Mutating an antibody Fv against an Actinomycetes macro domain-containing protein

Target, a macro domain-containing protein from Actinomycetes: MVVIEVVRGDITEENVDAVVTAANESLLGGGGVDGAVHRAAGPRLAEAGAAIGPCLPGDAMATPAFDLDPPIRHVIHTVGPVWEGGDQGEAEVLASCYRRSVQVAEELGARSMAFPAIATGVYGYPAD

Starting Fv, with heavy chain (HC) and light chain (LC) each numbered sequentially: VH: EVQLVESGGGLVQPGGSLRLSCAASGFTSISSYVHWVRQAPGKGLEWVAYIRLYNYNTYYADSVKGRFTISADTSKNTAYLQMNSLRAEDTAVYYCARDNLRLGNNPMAYWGQGTLVTVSS VL: DIQMTQSPSSLSASVGDRVTITCRASQSILSVVAWYQQKPGKAPKLLIYSTDMLLSGVPSRFSGSRSGTDFTLTISSLQPEDFATYYCQQIYRGKYTFGQGTKVEIK

The two are predicted to dock like this:
Amino acid sequence: MVVIEVVRGDITEENVDAVVTAANESLLGGGGVDGAVHRAAGPRLAEAGAAIGPCLPGDAMATPAFDLDPPIRHVIHTVGPVWEGGDQGEAEVLASCYRRSVQVAEELGARSMAFPAIATGVYGYPAD
Amino acid sequence: EVQLVESGGGLVQPGGSLRLSCAASGFTSISSYVHWVRQAPGKGLEWVAYIRLYNYNTYYADSVKGRFTISADTSKNTAYLQMNSLRAEDTAVYYCARDNLRLGNNPMAYWGQGTLVTVSS
Amino acid sequence: DIQMTQSPSSLSASVGDRVTITCRASQSILSVVAWYQQKPGKAPKLLIYSTDMLLSGVPSRFSGSRSGTDFTLTISSLQPEDFATYYCQQIYRGKYTFGQGTKVEIK
């Protein structure tokens, strides 16, 4: 049984096995949620991202969570589209980000995961 | 339990071709990578290539680029290394290896026992 | 391309000695290192991933660390079963580079 909760809070403080970050293709960090995840996990997160990157839009890749562990064991890095009006396949890419992130979490054996609310930041997507 | 079994090694003349197989059994992930790593007699380890099972993205060492092709058939849980235009310096034990996604950074957590390729006149 | 220079190429030590093996990356880049043990006639075995994370089941006498471009494997108290060749491996943007190996002989 899957339980979905919508909560207000800092994703880096959630009691879950895996957190998803809105990454760029390099996986080296950025602003917004990704910046907060990198600050909380520490500099080894960028080292791990550099090893496995680049990550293509619509895909997801996992690293250890470093200083977020415990309780968060994994960071799932997913790369969304740059939103340019919504008619260039951005919705399909975003949907792929969610599907891939869930698939990666299942393959990690994660029993719980947290997604950020996707705001208008770098990607400009409506929440939900 | 993950097991990897390589096959297809043997003796071949310079300029010849061989196809290696790496059969996997046990639980497998499509997000993971299959690698080929070789070791010439008395020498160190040399990474050869990988394929990512999710999207079949590949990457090759410069020493084999253009001559070797890595591929996979996920329905058979098998990866392949097609080796063309073989040279004496390609003589080695060839291992397939696979990451454990839970470790991140694609470290090679699982290894087969290797198959010997000898390129000799 | 990135080269990993592993030193020493071989060493001899007594049971109980502290052993240190170093890999130096040719470039100062964001990367991680894995360490492998290989015994004669066997496939390599992963010991350490992400530079300093010990794989479950590997004895705690093994540890990894980093200082700049230098990555170090330490065996705090060498045991007879640690006779093997050790390899570092740098992982960066899909590139996998092994060091040349360090053969550890126990007297």

All structures and effects below were predicted by a model, and none was tested experimentally.

1. Predicted affinity after HC S29G and HC L101G stood about level with that of the starting design, which remained the current lead. HC S29 had hydrogen-bonded to and rested against target E107, while HC L101 had lain against target E107 and L108. The glycines only grazed those residues. The contacts did not explain why this loss cost so little.

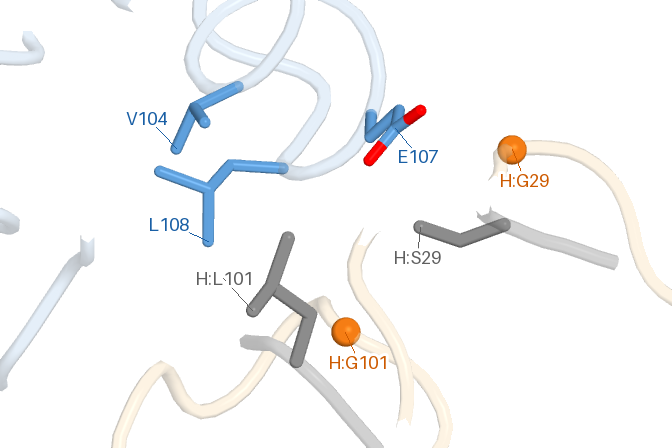
HC S29G and HC L101G near target V104, E107 and L108, with old side chains gray, new ones orange and target residues blue. Throughout, dashed lines are the polar contacts of just the one model drawn; only those that persist from model to model count as bonds in the text.

2. Carrying LC S31V, the binder formed a far weaker predicted interaction than the current lead. This CDR-L1 serine had only brushed target E47, yet the mutant could not be placed reliably on the target. A branched, nonpolar side chain may have suited the surroundings of that carboxylate poorly.

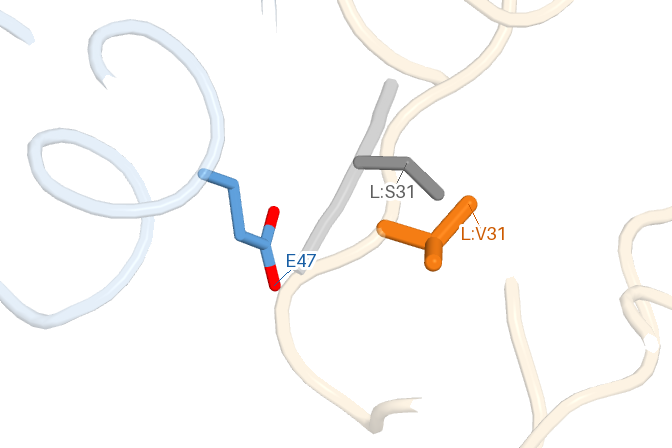
LC S31V overlaid on the earlier design's pose, beside target E47.

3. The takeaway for HC N100D with LC M53L was that predicted binding improved, and this mutant became the current lead. HC position 100, in CDR-H3, made no stable target contact as either residue. In CDR-L2, LC M53 had touched target P64 and F66, whereas leucine kept only P64. HC R52 also lost its contact with target M61, and HC R102 its hydrogen bond to the target L108 backbone. These losses did not account for the gain, and neither mutation could be credited alone.

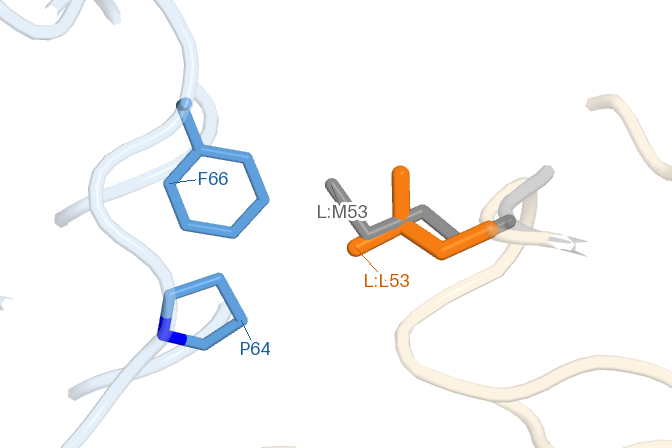
LC M53L beside target P64 and F66.

4. HC G104F was flagged as sharply down in predicted affinity. The CDR-H3 glycine had sat just within reach of target A62 and P64, and phenylalanine left the binding mode uncertain. There was probably too little room for a ring, or the loop needed a backbone shape that glycine adopts more easily.

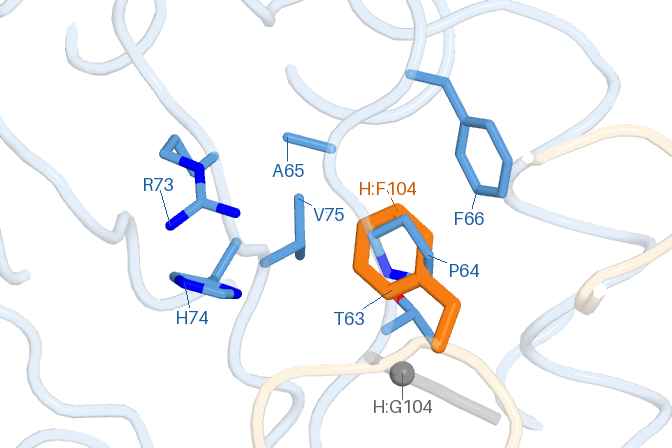
HC G104F overlaid on the earlier design's pose, near target T63, P64, F66 and H74.

5. The HC Y54S change hurt predicted binding. The CDR-H2 tyrosine had lain against target D59 and R100, which serine scarcely reached. Elsewhere, HC R52 gained contacts with target A60 and M61, and HC N106 with target I52, while HC N105, LC V32 and LC L53 each lost one. The ring's broad surface appeared to matter more than what the rearrangement supplied.

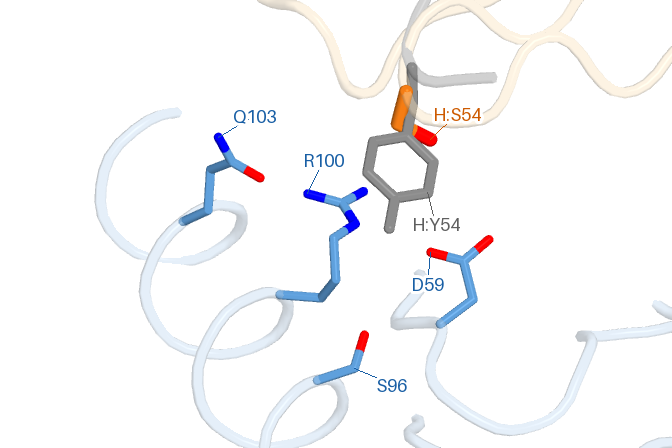
HC Y54S with target D59, S96, R100 and Q103.

6. Modelled affinity after LC V32S stood far below that of the current lead. The CDR-L1 valine had nestled against E47 and A51 on a target helix, and no dependable complex emerged with serine. The smaller, polar side chain likely could not replace valine's nonpolar fit.

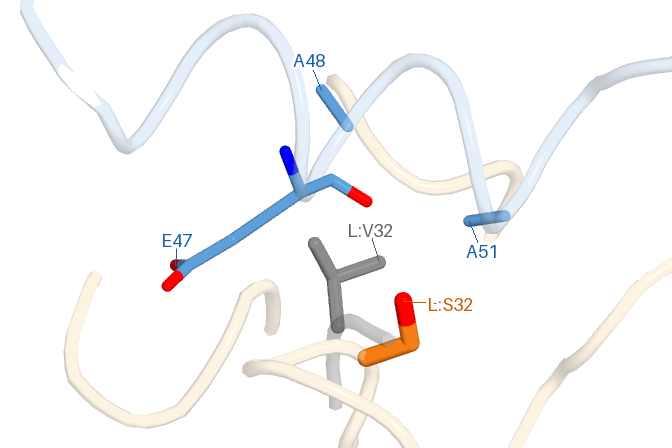
LC V32S with target E47, A48 and A51.

7. With LC D52M and LC I91W, the binder was expected to hold the target far more weakly than the current lead did. LC D52 had formed a salt bridge with target R44, and LC I91, in CDR-L3, had contacted target A51. The mutant's placement was unresolved. Methionine could not supply the charge, and tryptophan may have crowded the helix, but their effects were not separated.

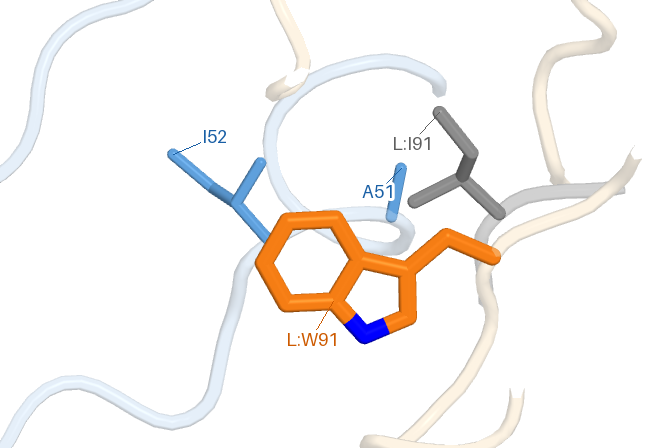
LC I91W overlaid on the earlier design's pose, near target A51 and I52.

8. For HC I30Y with LC V32P, the upshot was that computed binding deteriorated badly. In CDR-H1, HC I30 had leaned on target Q103 and hydrogen-bonded through its backbone to target E107, while LC V32 had met target E47 and A51. No trustworthy pose remained. The earlier serine result made loss of the valine a plausible cause, although the bulky tyrosine could also have contributed.

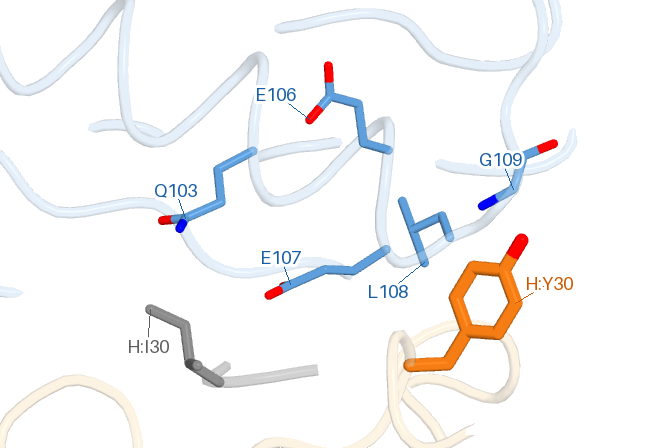
HC I30Y overlaid on the earlier design's pose, near target Q103, E107 and L108.

9. The check on HC R102Y with LC L30A showed predicted affinity steeply down. HC R102 had rested on target L108, and LC L30 on target A46 and E47. The new complex was too uncertain to assign contacts. Alanine may have given up useful packing, or a rigid ring may have fitted worse than flexible arginine.

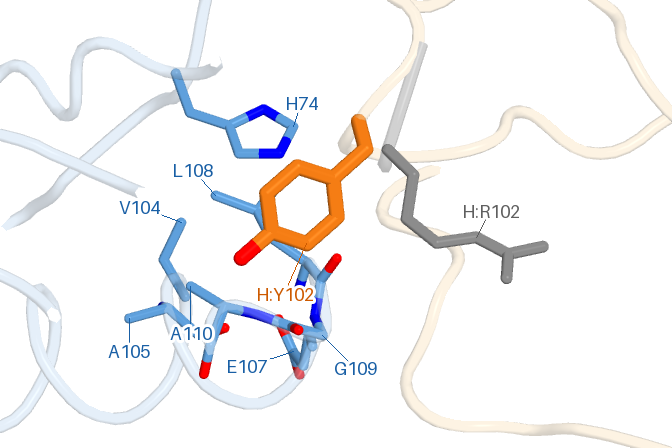
HC R102Y overlaid on the earlier design's pose, near target H74, E107, L108 and G109.

10. The HC N106L change helped predicted binding, and the mutant became the current lead. The CDR-H3 asparagine had only skimmed target I52, whereas leucine settled against target A48, A51 and I52. Covering this hydrophobic patch with a nonpolar side chain was the likely benefit. Alongside it, HC R52 gained contacts with target A60 and M61, and LC S50 with target F66, while HC N105 let go of target A48 and LC V32 of target A51.

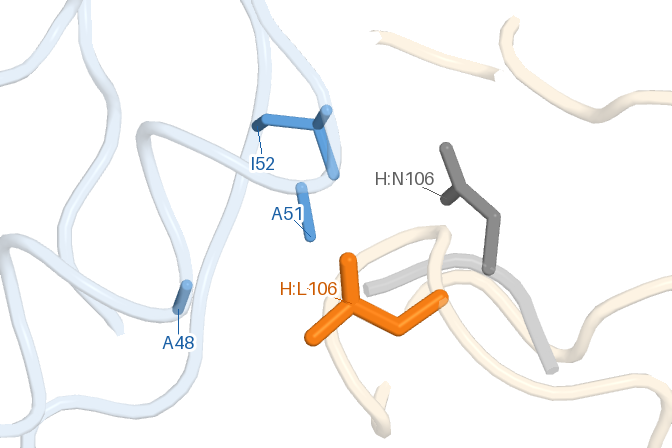
HC N106L with target A48, A51 and I52.

11. Computed affinity after LC K95T stood roughly level with that of the current lead, so the mutation was not kept. Neither residue at this CDR-L3 position engaged the target consistently, which probably explained why removing the charge mattered little.

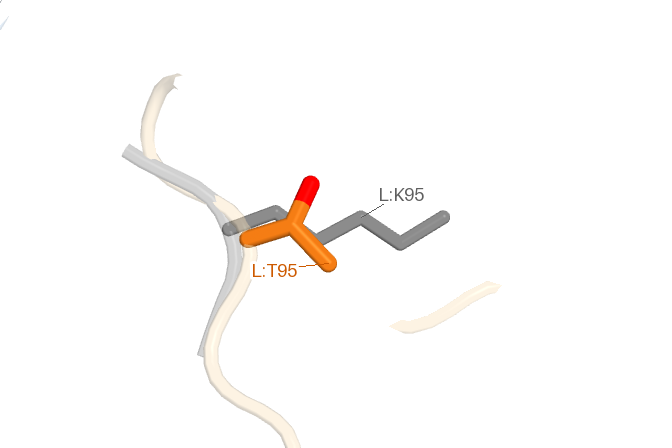
LC K95T, with no target residue close enough to be drawn.

12. Carrying HC L101V and HC P107G, the binder formed a stronger modelled interaction than the current lead and replaced it. Valine preserved leucine's contacts with target E107 and L108, and HC position 107 had no lasting target contact before or after. Neighbouring HC L106 gained target P64 and lost A51, while light-chain packing on target F66 disappeared. Replacing rigid proline may have let CDR-H3 settle differently, but neither mutation was tried alone.

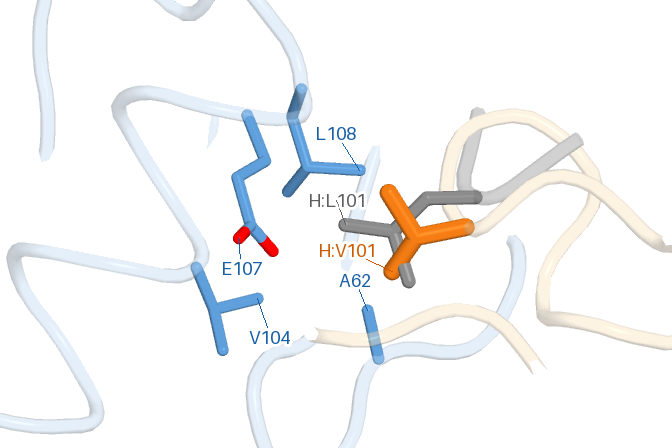
HC L101V with target A62, V104, E107 and L108.

13. The result for HC I30S with HC Y54S was that predicted binding deteriorated. HC S30 kept the backbone hydrogen bond to target E107 and added another, but lost isoleucine's packing on target Q103. HC S54 still touched target R100 and traded packing on target D59 for a hydrogen bond. Among other shifts, HC N55 also bonded to D59, and HC L106 left target P64. The added polar contacts apparently did not repay the lost packing, consistent with HC Y54S alone.

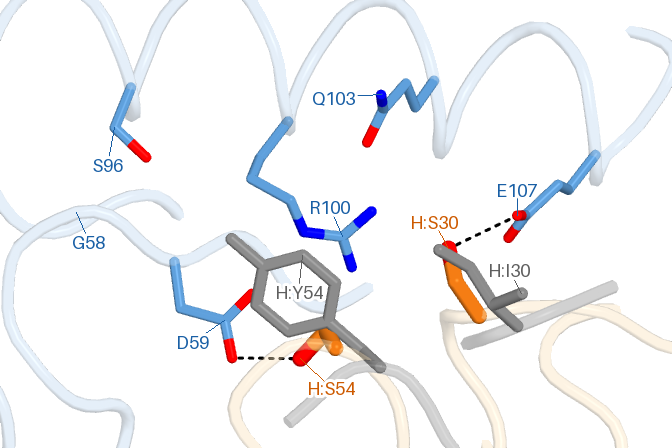
HC I30S and HC Y54S with target D59, R100, Q103 and E107.

14. HC G104V with LC S50D was flagged as far down in expected affinity. Both original residues had made only glancing contacts. Valine now pressed on target A62, T63 and P64, and aspartate formed a salt bridge and a backbone hydrogen bond with target R44. However, HC V101 lost target L108, and HC L106 lost target A48 and P64. Together with HC G104F, this suggested that a side chain here disturbed CDR-H3, though the aspartate's share remained unknown.

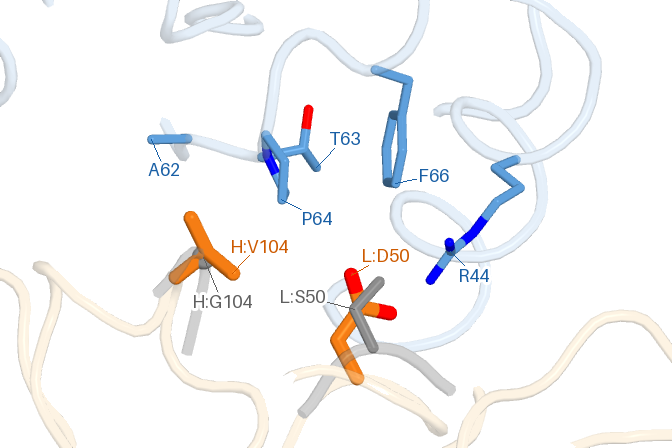
HC G104V and LC S50D with target R44, A62, T63, P64 and F66.

15. The HC S29L and HC R52K changes hurt modelled binding. Leucine stayed against target E107 but lacked serine's hydrogen bond, and HC V101 lost its own contact with E107. In CDR-H2, HC R52 had formed a salt bridge with target D59 and lain against target M61, despite the like charge of target R100 nearby. Lysine merely brushed M61. Since the first mutant had tolerated losing HC S29, the arginine was the likelier source of the cost.

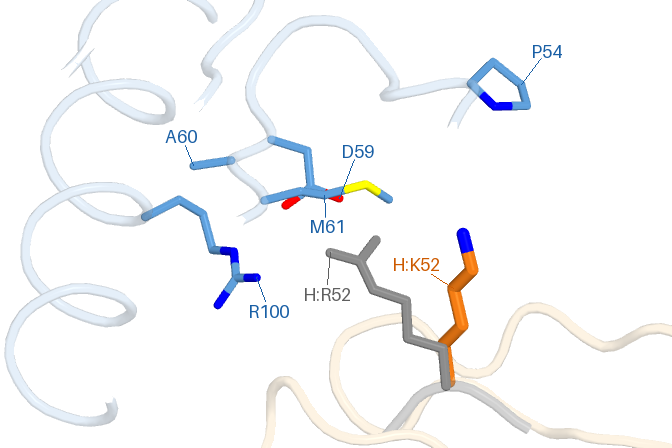
HC R52K with target D59, A60, M61 and R100.

The best design was mutant 12, which carried HC N100D, L101V, N106L and P107G together with LC M53L. It was predicted to bind far better than the starting Fv, through a confidently modelled interface.

Final sequence: VH: EVQLVESGGGLVQPGGSLRLSCAASGFTSISSYVHWVRQAPGKGLEWVAYIRLYNYNTYYADSVKGRFTISADTSKNTAYLQMNSLRAEDTAVYYCARDDVRLGNLGMAYWGQGTLVTVSS VL: DIQMTQSPSSLSASVGDRVTITCRASQSILSVVAWYQQKPGKAPKLLIYSTDLLLSGVPSRFSGSRSGTDFTLTISSLQPEDFATYYCQQIYRGKYTFGQGTKVEIK

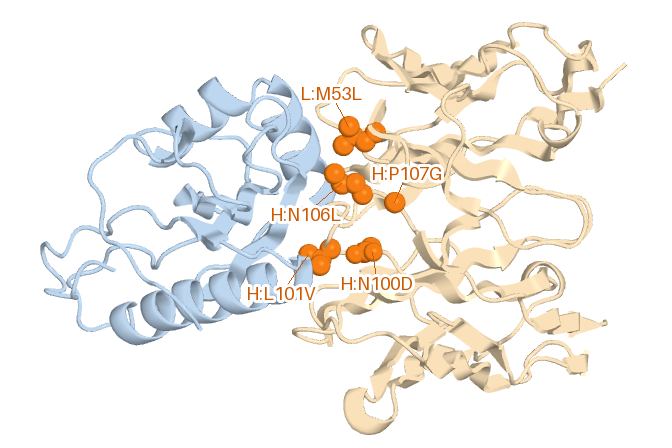
The whole final complex, with the target pale blue, the binder pale orange and side chains that differ from the start as orange spheres.

The predictions favored a hydrophobic side chain at HC 106, where leucine covered target A48, I52 and P64 and gave the only gain traced to a single mutation. They also favored keeping the aromatic HC Y54 against target D59 and R100, the nonpolar LC V32 against target E47, a small polar LC S31, and glycine at HC 104. HC D100, V101 and G107 and LC L53 were supported only in pairs.

Salt bridges joined HC R52 to target D59, LC D52 to target R44, and framework LC R66 to target E47. Double mutants supported keeping the first two, and the third was never varied. HC S29, I30, S31, V101 and R102 lined the target helix spanning R100 to L108, while LC I91, Y92 and R93 held target A50 and A51. The models argued against adding bulk at HC 104, shrinking HC Y54 or LC V32 to serine, and accepting new hydrogen bonds or salt bridges at the expense of existing packing.